The starting design is an antibody Fv against a DUF6894 family protein from Phyllobacteriaceae. Every structure and binding effect described here is computed, and none is measured.

Target sequence: MPRYFFHVAGECARTAANSDIELPDPNAAWSEAITTCGEMIKDLDGTLPIGTDWKMEVADDDGPIFVISVRSARLR

Starting design: VH: DVKLVESGGGLVKLGGSLKLSCAASGFTDDSPKMSWVRQTPEKRLELVAVIYRSGAITYYPDTVKGRFTISRDNAQNTLYLQMSSLKSEDTALYYCARKYKVDGKIDIYWGQGTTLTVSS VL: DVVMTQTPLSLPVSLGDQASISCRSSQSLLLNNGINLLHWYLQKPGQSPKLLIYKASIRASGVPDRFSGSGSGTDFTLKISRVEAEDLGVYFCSQDFTMLVTFGGGTKLEIK

Predicted starting complex, target first:
């Protein structure tokens, strides 16, 4: 199975250690990115800082494929 | 009732390898994160590794990065820690830990631990 | 890394006394929404750590109200209003403001 690489970086997130996982195809990698991103936000138990700006990048051996950006801002 | 049971500890020579396991049972929530935390002979607590449910995101402090690999098998509710290039500083009691959230209350469960001793 | 400093390292008490344990972090643990990501654990002799207080001031399930946490930013305090024998052990503060969770060095609560 193809290998995919997940990397998290940004102002309110520490760099996650590189994690690689074998998944059947890019659609599975995208589904995994969505799920993992949601789990990281959920793990904060409602304490996501205002002004958050981090992202999850997914790559294969050919380079980056997807990105999910998480941003929050106070508007009032 | 919730339970975490670590196993696989033992005596290993410098530079050796060992794999720890943690069996989880009774958790009814969907908390995604599990961790390995160690307690040194001096009783200091140190994070060793973190993994989210899928294994797509892991985290290691610099002291173990490149030498330790955390993994999990969600079908078996088991967490693993593969350790290699072991140093005397790795001698510790190794716990697995997991959040449990029920009725809006948070708790952190730790197993009993499994001991790694690294000898020269 | 966020360094967590606890004082005192040892706290001898008589049963029924008040006890106070201090934890200081090398950086602020206060989120811009007012929450402090500072937690307290108790490790009784021969046991694994158990969560006592999370987010600086919220008691975990089953924790008696004689335990209270206070403080904000870099300075935090755990108080026990009336120490009981079951409260003896080592208390640790911890932060998860960063992914690298770090712990204080511990405070041993023991009988005089």
């Amino acid at each position: 199975m193809p290998r995919y690489f997940f990397h998290v970086a940004g102002e309110c997130a520490r760099t996650a250690a590189n994690s690689d996982i074998e998944l059947p195809d890019p659609n599975a990698a995208w589904s995994e990115a969505i799920t993992t991103c949601g789990e990281m936000i959920k793990d904060l138990d409602g304490t996501l800082p205002i002004g958050t700006d981090w992202k999850m990048e997914v790559a294969d051996d050919d380079g980056p494929i997807f990105v999910i950006s998480v941003r929050s801002a106070r508007l009032r | 009732d919730v339970k975490l049971v670590e196993s696989g500890g033992g005596l290993v020579k410098l530079g050796g390898s060992l794999k720890l396991s943690c069996a989880a049972s009774g958790f009814t929530d969907d908390s995604p994160k599990m961790s390995w935390v160690r307690q040194t002979p001096e009783k200091r607590l140190e994070l060793v590794a973190v993994i989210y449910r899928s294994g797509a995101i892991t985290y290691y402090p610099d002291t173990v990065k490149g030498r330790f690999t955390i993994s999990r098998d969600n079908a078996q509710n088991t967490l693993y820690l593969q350790m290699s290039s072991l140093k005397s500083e790795d001698t510790a009691l190794y716990y697995c830990a997991r959040k449990y959230k029920v009725d809006g209350k948070i708790d952190i469960y730790w197993g009993q631990g499994t001991t790694l001793t690294v000898s020269s | 890394d966020v360094v967590m400093t606890q004082t005192p390292l040892s706290l001898p008490v008589s049963l029924g006394d008040q006890a106070s344990i201090s934890c200081r972090s090398s950086q602020s643990l206060l989120l811009n929404n007012g929450i402090n990501l500072l937690h307290w654990y108790l490790q009784k002799p021969g046991q694994s750590p158990k969560l006592l207080i999370y987010k600086a001031s919220i008691r975990a399930s089953g924790v008696p109200d004689r335990f209270s946490g206070s403080g904000s930013g870099t300075d935090f305090t755990l108080k026990i209003s009336r120490v009981e024998a079951e409260d003896l052990g080592v208390y640790f503060c911890s932060q998860d403001f960063t992914m690298l969770v770090t712990f204080g060095g511990g405070t041993k609560l023991e009988i005089k």

Numbering runs sequentially along each chain. Binder residues carry VH or VL, and unprefixed residues belong to the target.

CDR-H1 and CDR-H2 lie along a target helix, where VH D30, VH K33 and VH R53 form salt bridges with K42, D43 and E39. CDR-H2 also reaches the strand residues F6 and S19. In CDR-H3, VH K99 and VH K101 pair with D45, while CDR-L1 rests on the loop around T47 and P49. Each mutant is compared with the template, the best design so far.

## Mutant 1: VH A56L, VL I35N

VH A56 sits against F6 and E32, its backbone hydrogen-bonded to S19, and VL I35 touches T47. With both swaps, predicted binding is reduced.

No reliable pose emerges. Leucine may crowd its site, or asparagine may give up a useful nonpolar contact.

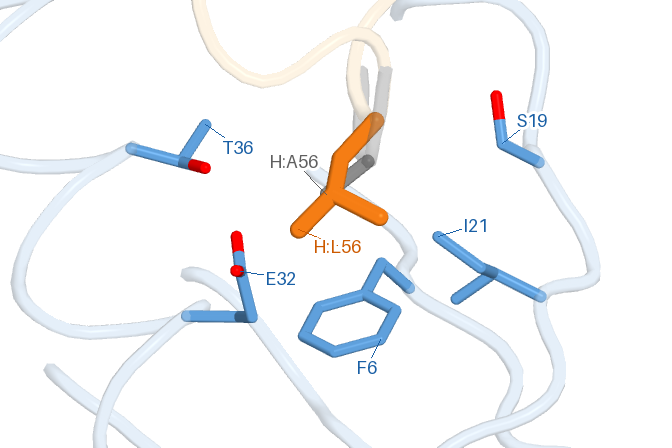
VH A56L near F6, S19 and E32, with the old side chain gray, the new one orange and target residues blue. Here and below, any dashes link polar atoms that lie close in one sampled model; some don't hold up in repeat predictions, and the text doesn't count them.

## Mutant 2: VH K33F, VH A56N

In CDR-H1, VH K33 forms a salt bridge with D43, while VH A56 lies by F6 and E32. The pair of swaps brings a large predicted loss.

The binder's placement is uncertain. Phenylalanine cannot balance the charge of D43, a plausible cost, though the asparagine may contribute.

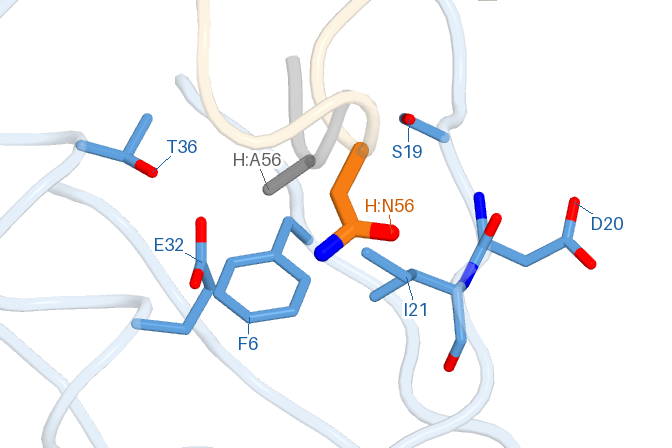
VH A56N near F6, S19 and E32, with the mutant laid onto the earlier pose.

## Mutant 3: VH Y52R, VH S54D, VH Y59F

All three swaps are in CDR-H2. VH Y52 covers E39, M40 and D43, VH S54 hydrogen-bonds to E32 and T36, and VH Y59 touches A16. This mutant is a much poorer predicted binder.

It has no dependable pose. Aspartate beside acidic E32 could be repelled, and arginine may cover the helix less well than a ring.

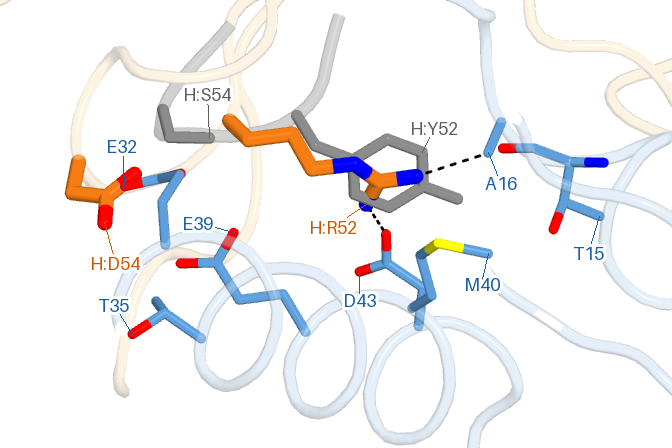
VH Y52R and VH S54D near E32, E39, M40 and D43.

## Mutant 4: VH R53N, VL N33K, VL L100R

VH R53 pairs with E39, VL N33 grazes G46 through L48, and VL L100 has no lasting contact. Predicted binding is essentially unchanged, and the template stays.

VH N53 hydrogen-bonds to E39 through backbone and side chain, which may make up for the salt bridge. Neither new VL side chain engages the target steadily.

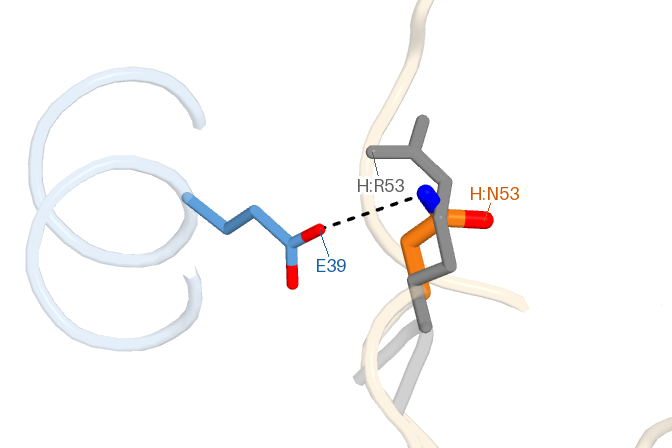
VH R53N beside E39.

## Mutant 5: VH Y59F

This swap removes just the hydroxyl from the CDR-H2 ring that touches A16. Computed binding goes up, and the mutant becomes the template.

VH F59 now meets V8 and A17. VL M99 also reaches V8 and framework residue VH K65 reaches N18, although VH Y52 loses its hydrogen bond to D43. Without a polar tip to satisfy, the ring probably settles more easily against this nonpolar patch.

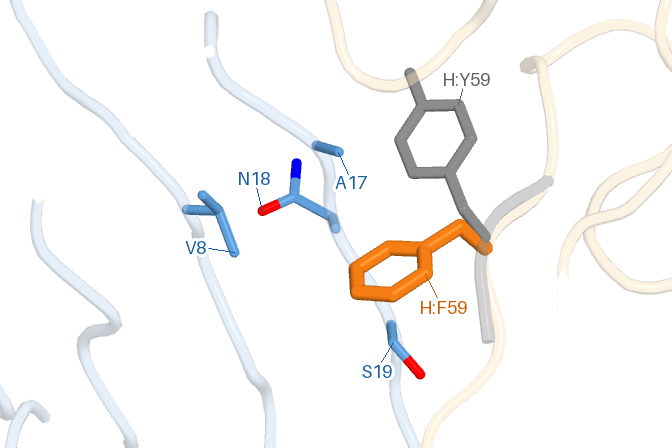
VH Y59F near V8, A17, N18 and S19, with the old binder laid onto the new pose.

## Mutant 6: VH Y52L, VL F97Y

VH Y52 spans E39, M40 and D43, and VL F97 in CDR-L3 brushes C12 through R14. The combination is computed to be strongly unfavorable.

VH L52 touches T36 and E39 but misses M40 and D43, while VL Y97 remains peripheral. The salt bridge from VH D30 to K42 also goes. Leucine may be too small to cover the helix, though its effect is not isolated.

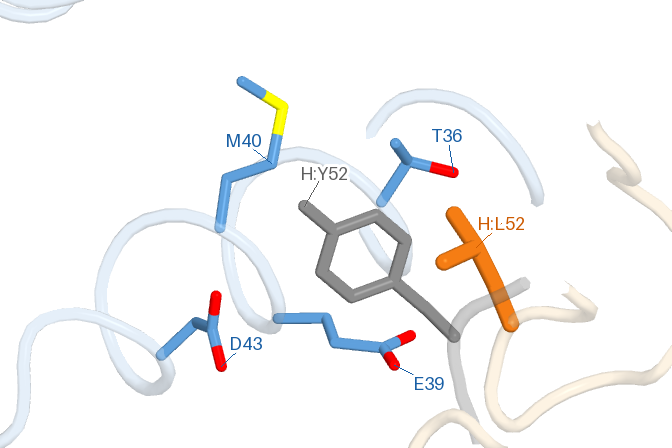
VH Y52L against T36, E39, M40 and D43.

## Mutant 7: VH A56K, VH T58N, VL M99L

VH A56 touches E32, the backbone of VH T58 bonds to S19, and VL M99 lies on V8 and M40. The result is a predicted gain, and all three swaps enter the template.

VH K56 adds contact with I21, while VH N58 and VL L99 keep their predecessors' partners. Lysine's reach and its charge near E32 may help, but no salt bridge appears and the credit cannot be divided.

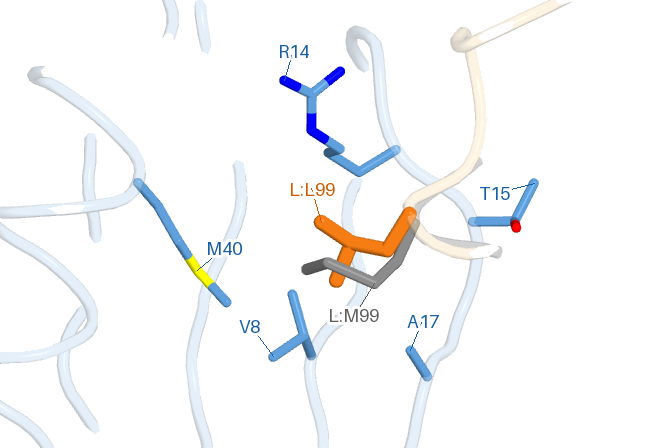
VL M99L near V8, A17 and M40.

## Mutant 8: VH I57F, VL L31N, VL F97Y

VH I57 rests on F6, E32 and T36, VL L31 on P49, and VL F97 on A13. Computed binding goes down sharply.

VH F57 reaches further, to V8, M40 and M56, but VH N58 loses its backbone bond to S19, and VH S54 its bond to E39. VL N31 bonds to the T47 backbone, and VL Y97 only skims C12. The bulkier ring may push CDR-H2 out of position despite touching more of the target.

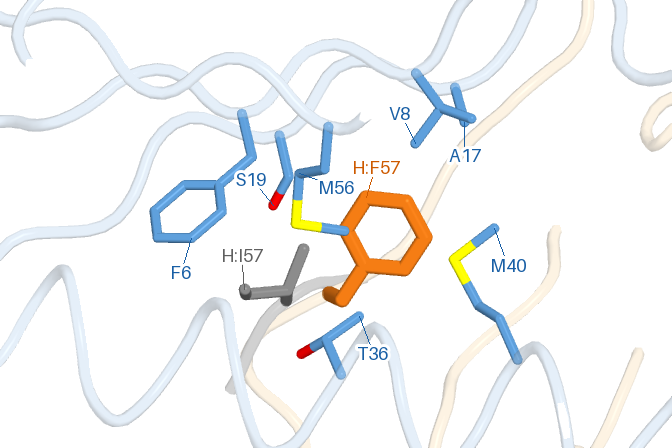
VH I57F among F6, V8, T36, M40 and M56.

## Mutant 9: VH F59D, VL N32V, VL D96N

VH F59 contacts V8, A17 through S19, and M40. VL N32 skirts P49 through T52, and VL D96 has no stable partner. Predicted binding is greatly reduced.

The complex has no trustworthy pose. A charge in place of the ring beside V8 and M40 is the likeliest cause, although the VL swaps may add to it.

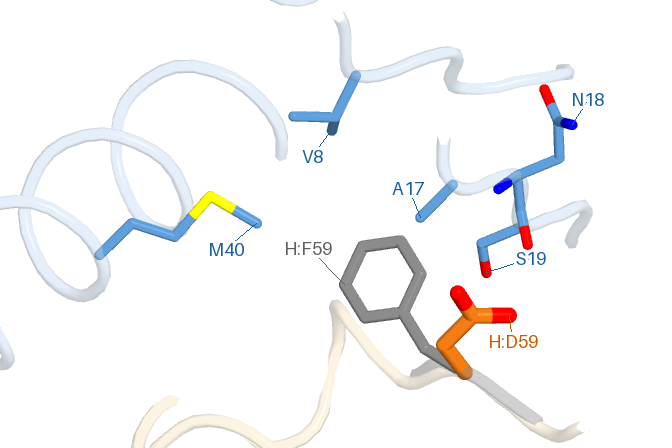
VH F59D near V8, A17 and M40, with the mutant laid onto the earlier pose.

## Mutant 10: VH F59Y

The hydroxyl returns to the ring that lies against V8, A17 through S19, and M40. This single swap causes a large predicted loss.

VH Y59 hydrogen-bonds to the F6 backbone but leaves V8 and M40. The new bond apparently cannot repay the lost nonpolar packing, in agreement with mutant 5.

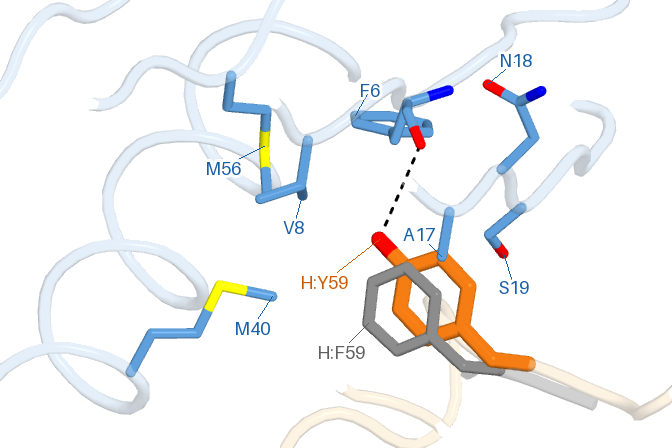
VH F59Y near F6, V8, A17 and M40.

## Mutant 11: VH V102E, VL N32S

VH V102 in CDR-H3 makes no persistent contact, and VL N32 in CDR-L1 grazes P49 through T52. This mutant is a better predicted binder and takes over as the template.

VL S32 hydrogen-bonds to E11 through backbone and side chain, and VL N33 bonds to the T47 backbone. VH E102 stays out of steady contact. The compact serine probably helps anchor CDR-L1, though an indirect effect of the glutamate is possible.

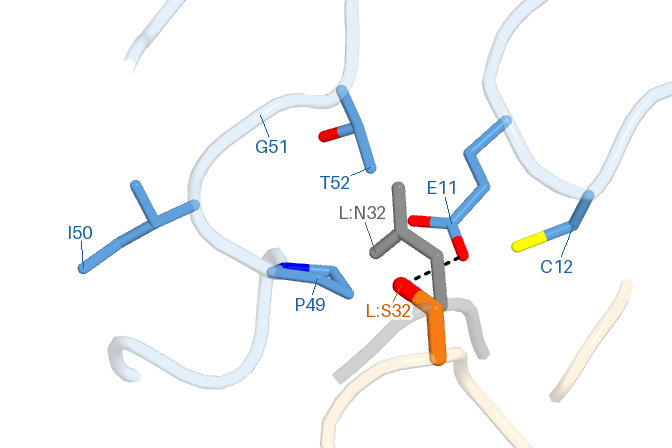
VL N32S near E11, C12 and P49.

## Mutant 12: VH R53Y, VH K56A, VH F59Y

VH R53 now bonds to E39 through its backbone, VH K56 touches I21 and E32, and VH F59 covers the patch around V8 and M40. Together the swaps are computed to be very unfavorable.

VH Y53 keeps the backbone bond, VH A56 loses I21, and VH Y59 has no steady contact left. Given mutant 10, the hydroxyl at VH 59 could explain much of the loss.

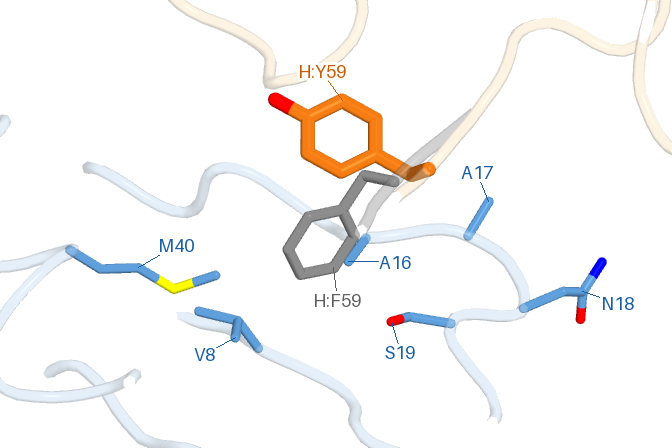
VH F59Y near V8, A17, N18 and M40.

## Mutant 13: VH R53Y, VL F97D, VL L100F

VH R53 holds E39 by its backbone. In CDR-L3, VL F97 just brushes C12 and VL L100 has no regular partner. Predicted binding is improved, and the template takes all three swaps.

VL D97 hydrogen-bonds to the backbone of R14 and T15 and to the T15 side chain, while VL F100 lies on T15 and A17. VH Y53 retains the bond to E39. The gain plausibly comes from CDR-L3, since a carboxylate suits exposed backbone amides and a ring can cover the adjoining surface.

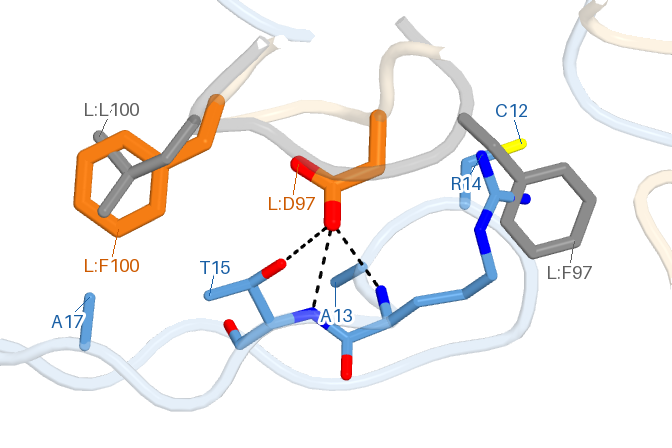
VL F97D and VL L100F along A13, R14, T15 and A17.

## Mutant 14: VH K56R, VL N33R, VL L99E

VH K56 touches E32, VL N33 contacts T47 and P49, and VL L99 sits on V8 and A17. Computed binding goes down steeply.

VH R56 gains a salt bridge with E32 and VL R33 shifts to I50, but VH P32 loses E39 and D43. VL E99 leaves A17 and holds a charge against V8, which may outweigh the new ion pair.

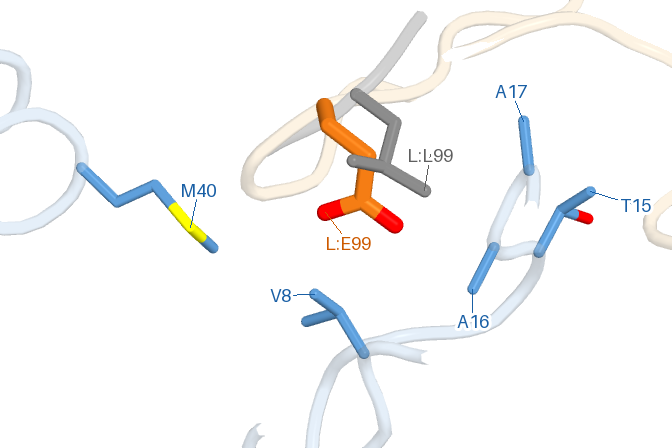
VL L99E near V8, A17 and M40.

## Mutant 15: VH Y53K, VH F59L, VL L31N

The backbone of VH Y53 bonds to E39, VH F59 touches N18, S19 and M40, and VL L31 lies on E11, C12 and P49. The mutant is a far poorer predicted binder.

VH K53 keeps the backbone bond, but VH L59 gives up N18 and S19 while touching A17 and M40. VL N31 trades its packing for a bond to the T47 backbone, and VL S32 loses a bond to E11. Weaker packing at VH 59 or VL 31 could be responsible.

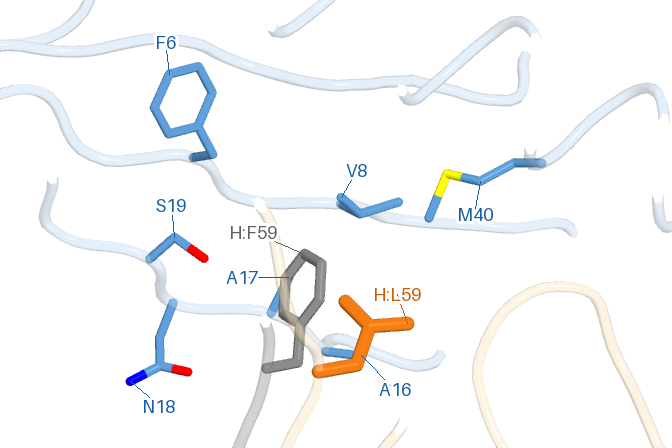
VH F59L near A17, N18, S19 and M40.

## What the predictions favor

The best design is mutant 13, a far better predicted binder than the start, with a confidently modelled interface. It carries VH R53Y, VH A56K, VH T58N, VH Y59F and VH V102E, along with VL N32S, VL F97D, VL M99L and VL L100F.

Final design: VH: DVKLVESGGGLVKLGGSLKLSCAASGFTDDSPKMSWVRQTPEKRLELVAVIYYSGKINFYPDTVKGRFTISRDNAQNTLYLQMSSLKSEDTALYYCARKYKEDGKIDIYWGQGTTLTVSS VL: DVVMTQTPLSLPVSLGDQASISCRSSQSLLLSNGINLLHWYLQKPGQSPKLLIYKASIRASGVPDRFSGSGSGTDFTLKISRVEAEDLGVYFCSQDDTLFVTFGGGTKLEIK

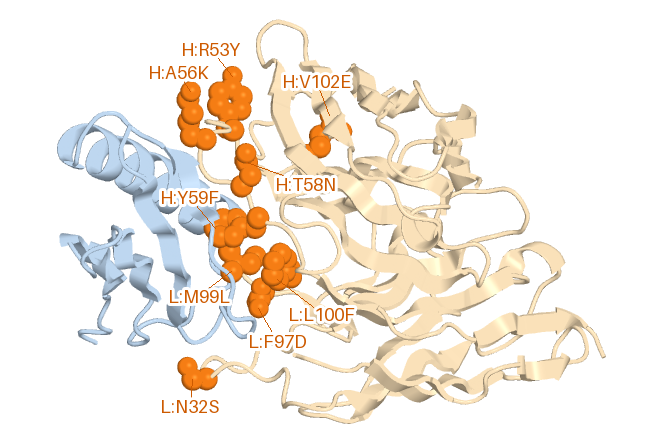
The final complex, with the target pale blue, the binder pale orange and side chains that differ from the start as orange spheres.

The predictions favor nonpolar cover for the surface around F6, V8, A17 and M40. Phenylalanine at VH 59 is the clearest preference, because single swaps test it against tyrosine in both directions. Isoleucine at VH 57 and leucine at VL 99 complete the patch, though evidence at these and other positions comes from combined swaps.

Along the helix and the loop after it, the favored design keeps tyrosine at VH 52, aspartate at VH 30 for K42, and lysines at VH 33, VH 99 and VH 101 for D43 and D45. VH 53 appears more tolerant, since it holds E39 through its backbone. The loop from E11 to A17 suits small hydrogen-bonding side chains, serine at VL 32 and aspartate at VL 97, flanked by leucine at VL 31 and phenylalanine at VL 100.

The predictions argue against a hydroxyl at VH 59 and, less directly, against acids beside V8, extra bulk at VH 57, and loss of the VH 52 ring or the VL 31 leucine. An added hydrogen bond or salt bridge offers little predicted benefit when existing packing is lost with it.